# Reading an Interface: A Minibinder Against an Autophagy-Related Protein

The target is an autophagy-related protein from Heterotrichida, perhaps one domain of a longer chain. The binder is an 82-residue minibinder. Every structure and every outcome below is computed: plausible guesses from a structure prediction model, not laboratory results.

Target sequence: MSKSEIKEFKEKTPIEERKAKAAQMLQDNTDKFPIVLLRSKTCKYSLPAHKFIIDGNMTVGGFICAVRKYLWLKPTEGLYLYLQDTLPMLNVKLSDLYRTYSDPDGFLYMVYTNQEDKGF

Starting design: EEEEEIIKEFKSNIVYMFLDDDDDDDDDDLPFYPFFTNDGTFKLVDKNGKLVTIEEIEELIEKVKDENIKEFLKRVLKEKLQ

Predicted starting complex, target first:
Amino acid sequence: MSKSEIKEFKEKTPIEERKAKAAQMLQDNTDKFPIVLLRSKTCKYSLPAHKFIIDGNMTVGGFICAVRKYLWLKPTEGLYLYLQDTLPMLNVKLSDLYRTYSDPDGFLYMVYTNQEDKGF
Amino acid sequence: EEEEEIIKEFKSNIVYMFLDDDDDDDDDDLPFYPFFTNDGTFKLVDKNGKLVTIEEIEELIEKVKDENIKEFLKRVLKEKLQ
């Protein structure tokens, strides 16, 4: 569950340190939004890093395409980005998600996985 | 200059992944910004906004302490040499 991964990440670093990092990234990258993208516990792929800064006009689908490149995924390999334990629609802008769902520490938190593992 | 065109592509990029070793205070090495050019070629830009050469990537692999970043950079060299 994305809640568990985010909670574990936040427990490693005090909120003031997380706020300071987000502020630094925003200062260095105007007109963009900082995202922490964490690996799901069941995902078989692993990115070398978890911090991104992204143009707010990028869509969820565009972000997925970028992450697929960093993972060197084949066209047959799946990748899903979760926000608040749900799959956001591909055409939604990241700026809209950041505005609505950003954490008090200044990051938007998302989780990636190779499985659509939401049961009903 | 060809390098100038590549830096223009980087600056127009809309996604930046931060290769940053949060557990290490070594300021000389991080962050780095991997990106793919329009023709699909991998490039790396350093913390100062300068394009990183292949020789510099090889040196960086020896300096970086994070094993996930080191493994990523090694793969970059293999993919670039293909």

The binder's first strand, V15 to L19, lies along the target strand that includes K51 to D55, with backbone hydrogen bonds tying the two together. V15 and M17 point into apolar surroundings: V15 meets the target's I54, M58 and A66, while M17 meets P48, A49, F52 and Y70. Y16 and F18 pack along the strand, near K32 and M25 respectively. Beside them, the acidic loop offers D20 to the target's K21 and D22 to K51 and H50. The second strand brings P34 to Y70 and F36 to K69. The third helix rests F72, R75 and V76 on the target's W72.

Each design below is compared with the reference, the best design so far. Changes that improve the prediction are carried forward together; otherwise the reference stays as it was.

## 1. F18->M + F36->Y

In the reference, the binder's F18 packs on the target's M25, K51, F52 and I53 and shares a backbone hydrogen bond with K51. F36 packs on K69.

The paired change seems to help, by prediction, and both residues enter the reference. M18 keeps the backbone bond and its packing on M25 and K51, but leaves F52 and I53. Y36 still covers K69. Nearby, M17 gains a backbone hydrogen bond to the target's Y70. Perhaps flexible methionine fits this edge more easily than a rigid ring, though the two changes are not separated.

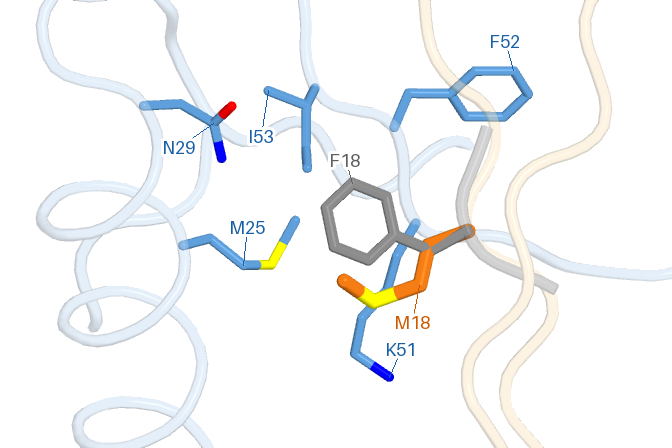
Close-up of F18->M, with the old side chain gray, the new one orange and the target's M25, N29, K51, F52 and I53 blue. Each close-up shows one of several predicted models, with close polar atoms joined by dashes; the text counts only contacts that most of the models share.

## 2. Y33->I + F42->N + I69->L + R75->L

The binder's F42 packs on the target's K69, Y70 and W72, and R75 also lies on W72. Y33 only grazes I53, and I69 only grazes P48.

The predicted affinity class is compromised, and by a large margin, so the reference stands. The model no longer places this binder with confidence, leaving no new contacts to read. One suspect is N42, a small polar side chain where an aromatic ring had been, but four changes came together and none can be blamed alone.

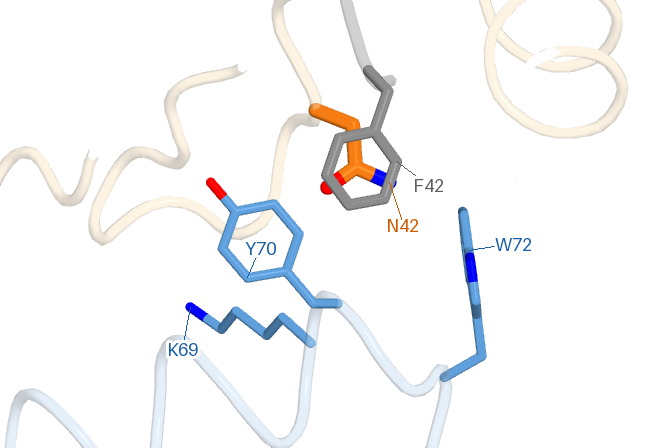
Close-up of F42->N with the target's K69, Y70 and W72.

## 3. I14->P + Y16->I + Y36->L + K43->V

The binder's I14 pairs through its backbone with the target's D55 and packs on D55 and M58. Y16 pairs with I53 and packs on I53 and K32. Y36 packs on K69, while K43 has no steady contact.

Together these changes probably improve binding, according to the prediction, and all four are carried forward. P14 keeps every contact of I14. I16 keeps the backbone pairing but loses the side-chain packing, and L36 still covers K69. The contacts show no clear gain, so the source of the improvement stays open.

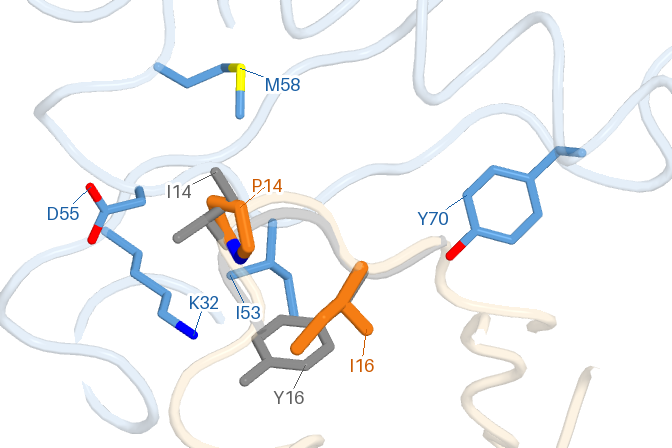
Close-up of I14->P and Y16->I with the target's K32, I53, D55, M58 and Y70.

## 4. I69->Y + E79->L

Both residues sit on the binder's third helix. I69 packs on the target's P48; E79 packs on W72 and hydrogen-bonds to it.

Scoring this pair suggests poorer predicted binding to the target, and the reference is kept. Y69 still packs on P48, and L79 still packs on W72 but without the hydrogen bond, which leucine's side chain cannot make. That loss may contribute, although M18 and F42 each pick up a contact and the larger Y69 could also be at fault.

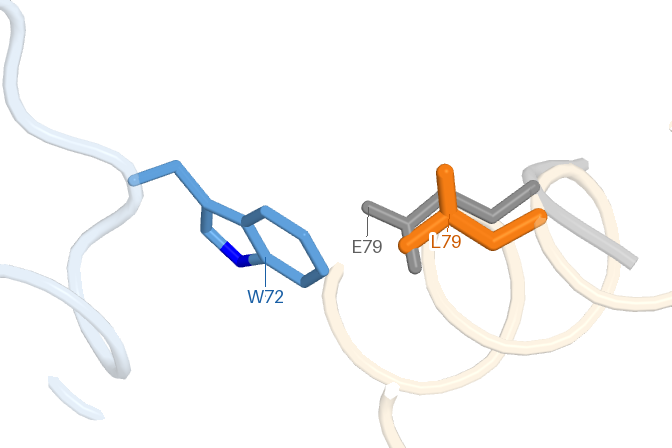
Close-up of E79->L with the target's W72.

## 5. V15->R + M17->F

These are the two inward-facing residues of the binder's first strand. V15 packs among the target's F52, I54, M58, F63 and A66. M17 packs on P48, A49, F52 and Y70, with a backbone hydrogen bond to Y70.

The predicted affinity reads as a decline from the reference, which is therefore retained. The pose shifts: R15 forms a salt bridge with D55, F17 moves onto I53, and I16 turns toward I54, M58 and Y70. A likely reason is that charged arginine suits V15's apolar pocket poorly, and its salt bridge does not make up for that.

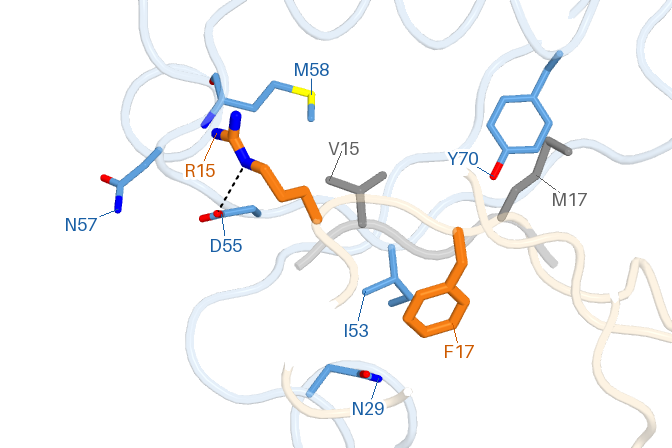
Close-up of V15->R and M17->F, the old binder laid onto the new pose, with the target's N29, I53, D55, N57, M58 and Y70.

## 6. V15->M + L36->N + F42->A + V76->M

The binder's V15 fills the same apolar pocket, L36 covers the target's K69, F42 packs on Y70 and W72, and V76 packs on W72.

This set of changes seems to hurt, with a large predicted loss, and none is kept. Again the model finds no placement it trusts. Alanine at 42 gives up an entire aromatic ring, which may weaken the hold on Y70 and W72, but the other three changes remain possible causes.

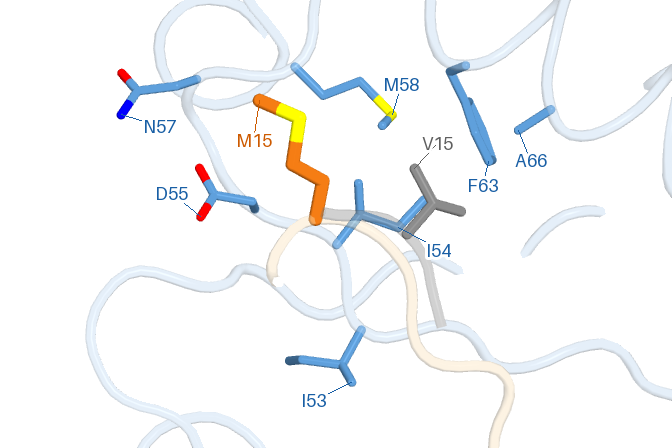
Close-up of V15->M with the target's I53, I54, D55, N57, M58, F63 and A66.

## 7. M17->Q + D20->E + F42->L + I69->V

The binder's M17 sits among the target's P48, A49, F52 and Y70. D20 forms a salt bridge with K21, F42 packs on Y70 and W72, and I69 packs on P48.

The predicted affinity class is compromised, again strongly, and the reference is unchanged. L42 and V69 keep their neighbors. Q17, however, moves to I53 as the strand shifts, and E20 loses the salt bridge despite having the same charge. Glutamine's polar side chain is probably a poor match for M17's apolar surroundings, though its share of the loss is not isolated.

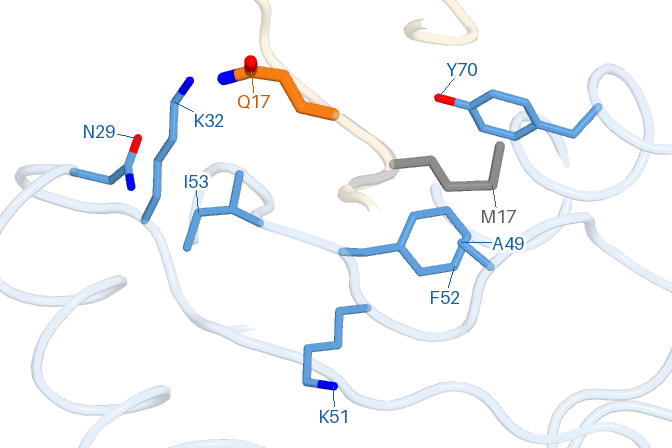
Close-up of M17->Q with the target's N29, K32, A49, K51, F52, I53 and Y70.

## 8. V15->M + M18->D + N68->Y + E79->L

The binder's V15 occupies its apolar pocket, and M18 packs on the target's M25 and K51 while pairing with K51. N68 lies loosely near S46, L47 and P48, and E79 packs on and hydrogen-bonds to W72.

The combination probably impairs binding, with a large predicted drop, and is set aside. The binder lands in a different pose: M15 reaches P48 and L71, D18 has no steady contact, Y68 merely brushes P48, and L79 sits on Y70. With the whole placement altered, the contacts cannot say which change is responsible.

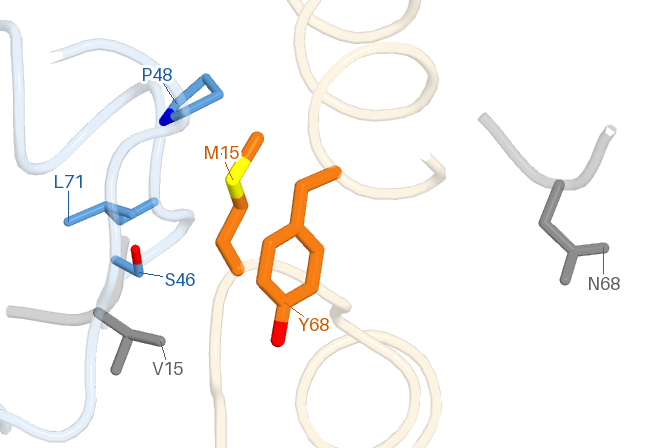
Close-up of V15->M and N68->Y, the old binder laid onto the new pose, with the target's S46, P48 and L71.

## 9. M17->W + R75->E

The binder's M17 packs on the target's P48, A49, F52 and Y70, and its backbone bonds to Y70. R75 packs on W72.

Scoring this design suggests much poorer predicted binding to the target, so M17 and R75 remain. W17 makes only loose contact with K51, F52 and Y70, while E75 still packs on W72. Elsewhere, V15 loses F63 and D20 loses its salt bridge with K21. Tryptophan is probably too bulky for the space that methionine fills, although R75->E also reverses a charge.

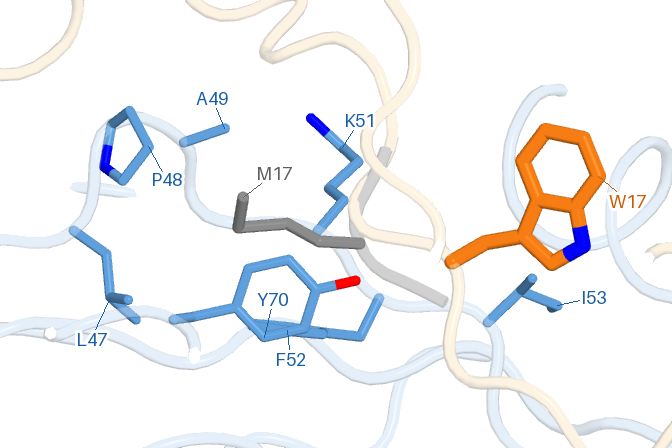
Close-up of M17->W with the target's L47, P48, A49, K51, F52, I53 and Y70.

## 10. F72->W + R75->K

On the binder's third helix, F72 packs on the target's P48, Y70 and W72, and R75 packs on W72.

The predicted affinity reads as an improvement over the reference, and both changes are carried forward. W72 of the binder keeps P48 and Y70, and its side chain adds a hydrogen bond to the backbone of Y70. K75 still packs on the target's W72. The new bond is a plausible reason, since tryptophan's side chain can hydrogen-bond and phenylalanine's cannot. The E79 hydrogen bond disappears here without spoiling the result.

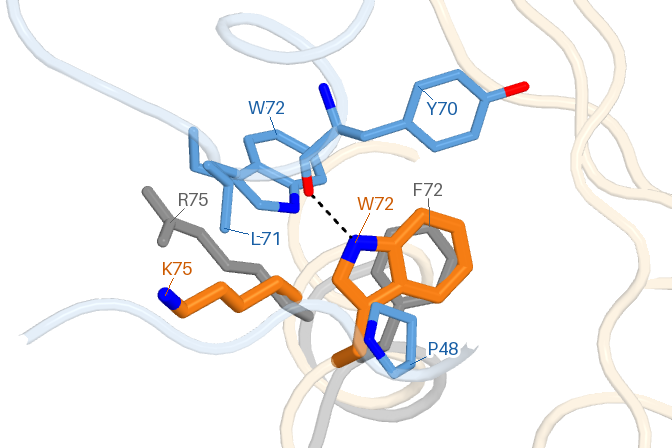
Close-up of F72->W and R75->K with the target's P48, Y70, L71 and W72.

## 11. N13->Q + M18->E + P34->A + I69->V

The binder's N13 bonds through its backbone to the target's K32, and P34 does the same to Y70. M18 packs on K21, M25 and K51, and I69 packs on P48.

This four-part change seems to hurt, by prediction, and the reference holds. Q13, A34 and V69 all keep their contacts, and E18 adds a salt bridge with K21. The backbone bond to Y70 passes from M17 to V15. Nothing in these contacts clearly explains the decline.

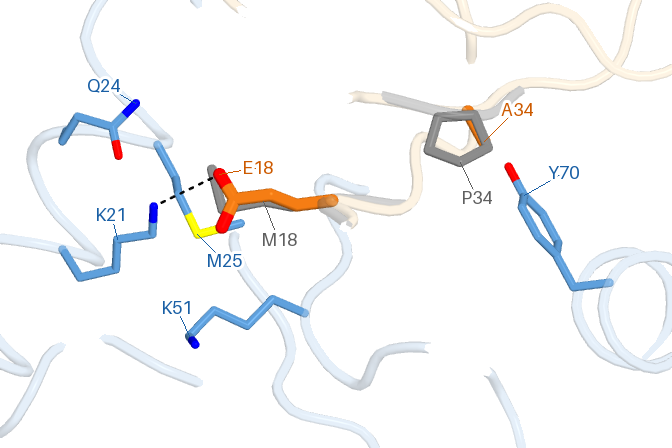
Close-up of M18->E and P34->A with the target's K21, Q24, M25, K51 and Y70.

## 12. N13->D + F35->K + F42->Y + N68->R

The binder's N13 bonds through its backbone to the target's K32, F35 lightly touches Y70, F42 packs on K69, Y70 and W72, and N68 hydrogen-bonds to S46.

The predicted affinity class is badly compromised, and no change is kept. Y42 gains side-chain hydrogen bonds to the backbone of K69 and Y70 but no longer packs on K69. R68 trades S46 for P48, K35 touches nothing steadily, and D13 keeps its backbone bond. Contacts are both gained and lost, so they do not account for so large a drop.

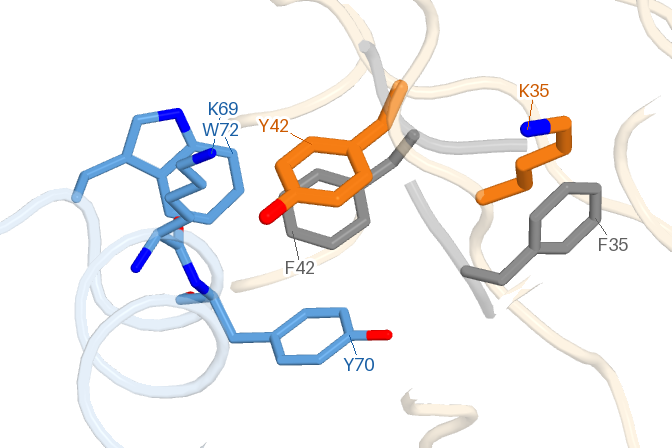
Close-up of F42->Y and F35->K with the target's K69, Y70 and W72.

## 13. K11->Q + D22->N

The binder's K11, at the end of its first helix, bonds through its backbone to the target's K32. D22, in the acidic loop, forms a salt bridge with K51.

The pair probably impairs binding, and the predicted loss is large; the reference stays. Q11 keeps its backbone bond, but N22 has no steady contact. Asparagine carries no charge to pair with K51, which may explain much of the drop, though K11->Q also removes a positive charge.

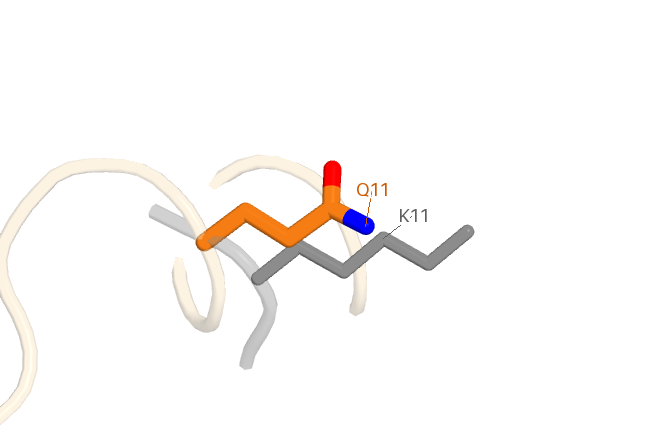
Close-up of K11->Q, where no target residue is close enough to be drawn.

## 14. D28->G + E79->Q

The binder's D28 lies in the acidic loop, away from any steady contact. E79 packs on the target's W72.

Scoring this design suggests essentially unchanged predicted binding to the target, so the reference is not replaced. G28 remains out of contact and Q79 still packs on W72. The match is unsurprising if position 79 contributes mainly by packing, which glutamine, nearly the same size as glutamate, can maintain.

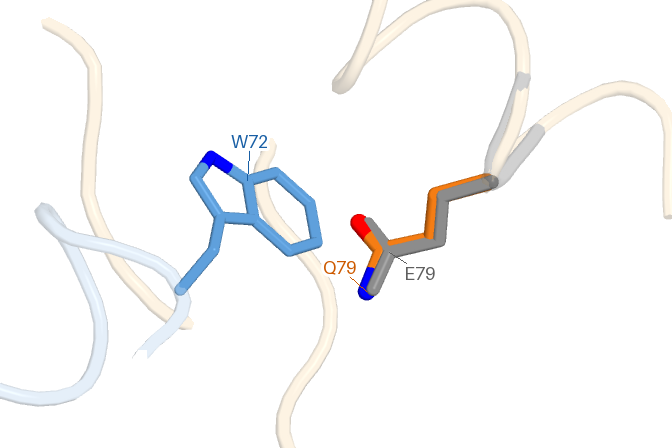
Close-up of E79->Q with the target's W72.

## 15. E2->T + M18->E

The binder's E2 is near the chain start and touches nothing steadily. M18 packs on the target's K21, M25 and K51 and pairs through its backbone with K51.

The predicted affinity reads as an improvement over the reference, and T2 and E18 are carried forward. E18 gives up the packing, keeps the backbone pairing and forms a salt bridge with K21. Opposite charges meeting is the likely benefit. The same M18->E appeared in design 11 among three other changes, so its worth may depend on its company.

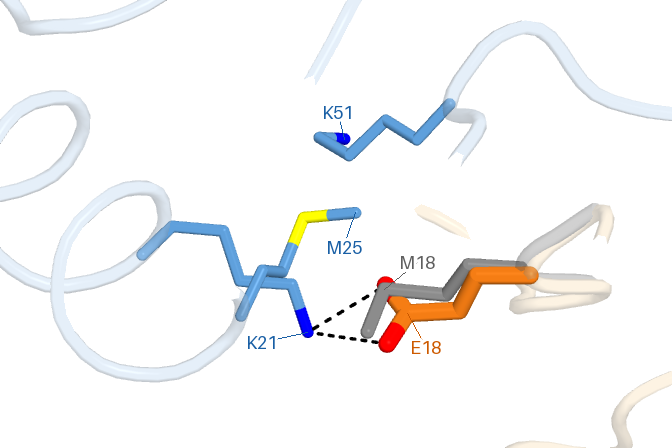
Close-up of M18->E with the target's K21, M25 and K51.

## 16. N68->I + E79->Q

The binder's N68 hydrogen-bonds to the target's S46, and E79 now only skims W72.

The change seems to do nothing of note in the prediction, and the reference is retained. I68 exchanges the hydrogen bond for packing on S46 and P48, while Q79 packs on W72. The polar contact lost and the apolar contact gained may roughly cancel.

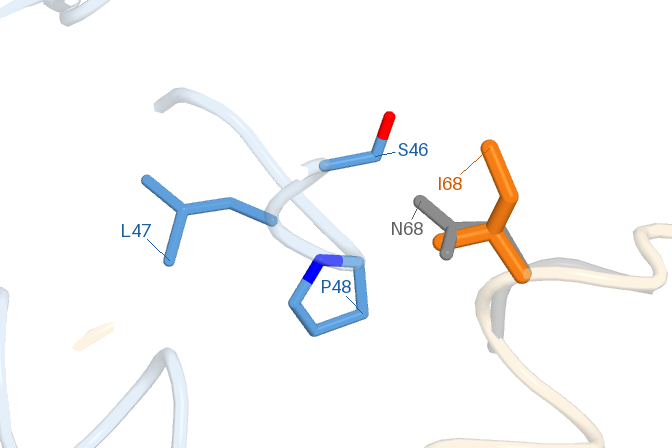
Close-up of N68->I with the target's S46, L47 and P48.

## 17. K50->N + E79->Q

The binder's K50 sits in a loop without steady contact, and E79 rests lightly near the target's W72.

The predicted affinity class is unaltered, and the reference stays. N50 is equally detached, and Q79 packs on W72. Somewhat closer packing at 79 evidently adds little to the prediction.

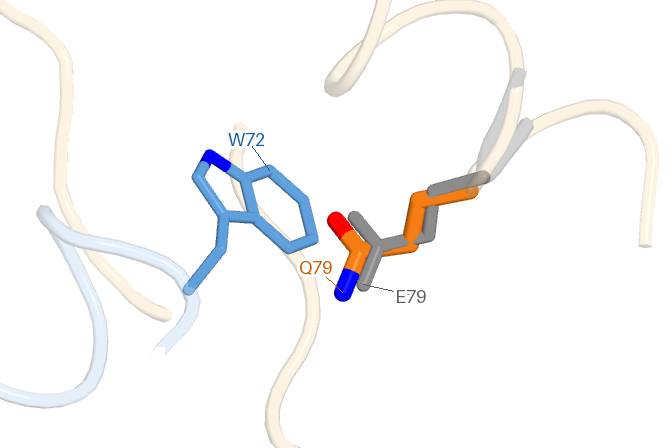
Close-up of E79->Q with the target's W72.

## 18. D22->L + F35->T + F42->W + K75->W

The binder's D22 hydrogen-bonds to the target's H50, F35 lightly touches Y70, F42 packs on K69, Y70 and W72, and K75 packs on W72.

Together these changes probably impair binding, with a large predicted loss, and none is adopted. The model cannot settle on a placement. Leucine at 22 can neither carry the charge nor make the side-chain hydrogen bond of aspartate, one possible cause among four.

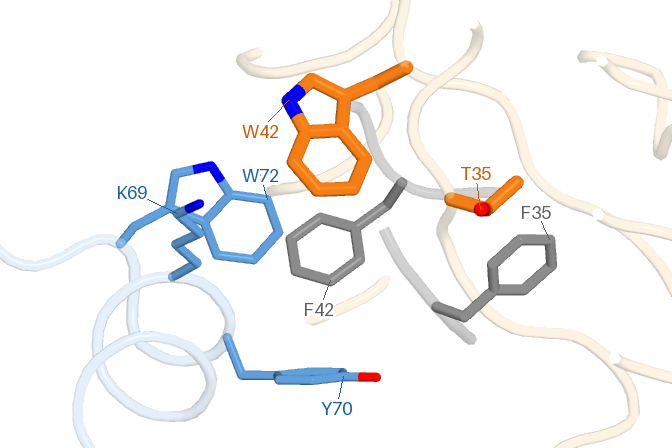
Close-up of F42->W and F35->T, the variant laid onto the earlier design's pose, with the target's K69, Y70 and W72.

## The best design

The overall best is the reference set by design 15, with a confidently predicted interface and far better predicted binding than the start.

Final design: ETEEEIIKEFKSNPVIMELDDDDDDDDDDLPFYPFLTNDGTFVLVDKNGKLVTIEEIEELIEKVKDENIKEWLKKVLKEKLQ

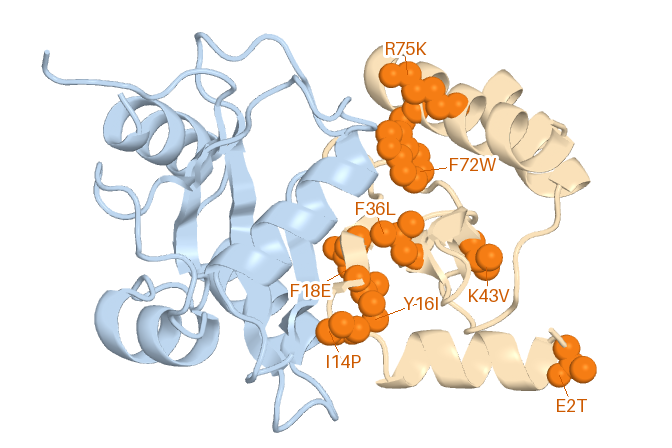
The whole final complex, target pale blue and binder pale orange, with the side chains that differ from the start as orange spheres.

## What this target wants from a binder

The predictions favor a first strand paired with the target's K51 to D55, its inward side chains apolar and modest in size. Valine at 15 suits the pocket of F52, I54, M58, F63 and A66; arginine and methionine there appear only in losing sets. Methionine at 17 suits P48, A49, F52 and Y70, and the sets with phenylalanine, glutamine or tryptophan all fare worse.

On the strand's other face, the predictions favor isoleucine at 16 and glutamate at 18, near the target's K21. Aspartate at 22 looks worth keeping for K51 and H50, since both sets that replace it lose heavily.

Phenylalanine at 42 covers K69, Y70 and W72, and every set that alters it does far worse, though always with other changes present. On the third helix, tryptophan at 72 and lysine at 75 arrive together in an improvement. Isoleucine at 69 is best left alone until its changes are tested singly. Position 68 accepts asparagine or isoleucine, and 79 accepts glutamate or glutamine, while leucine at 79 appears only in losing sets.

Above all, the predictions advise against putting charge, polarity or excess bulk into the apolar sites at 15 and 17, and against removing the acidic partners that face the target's lysines.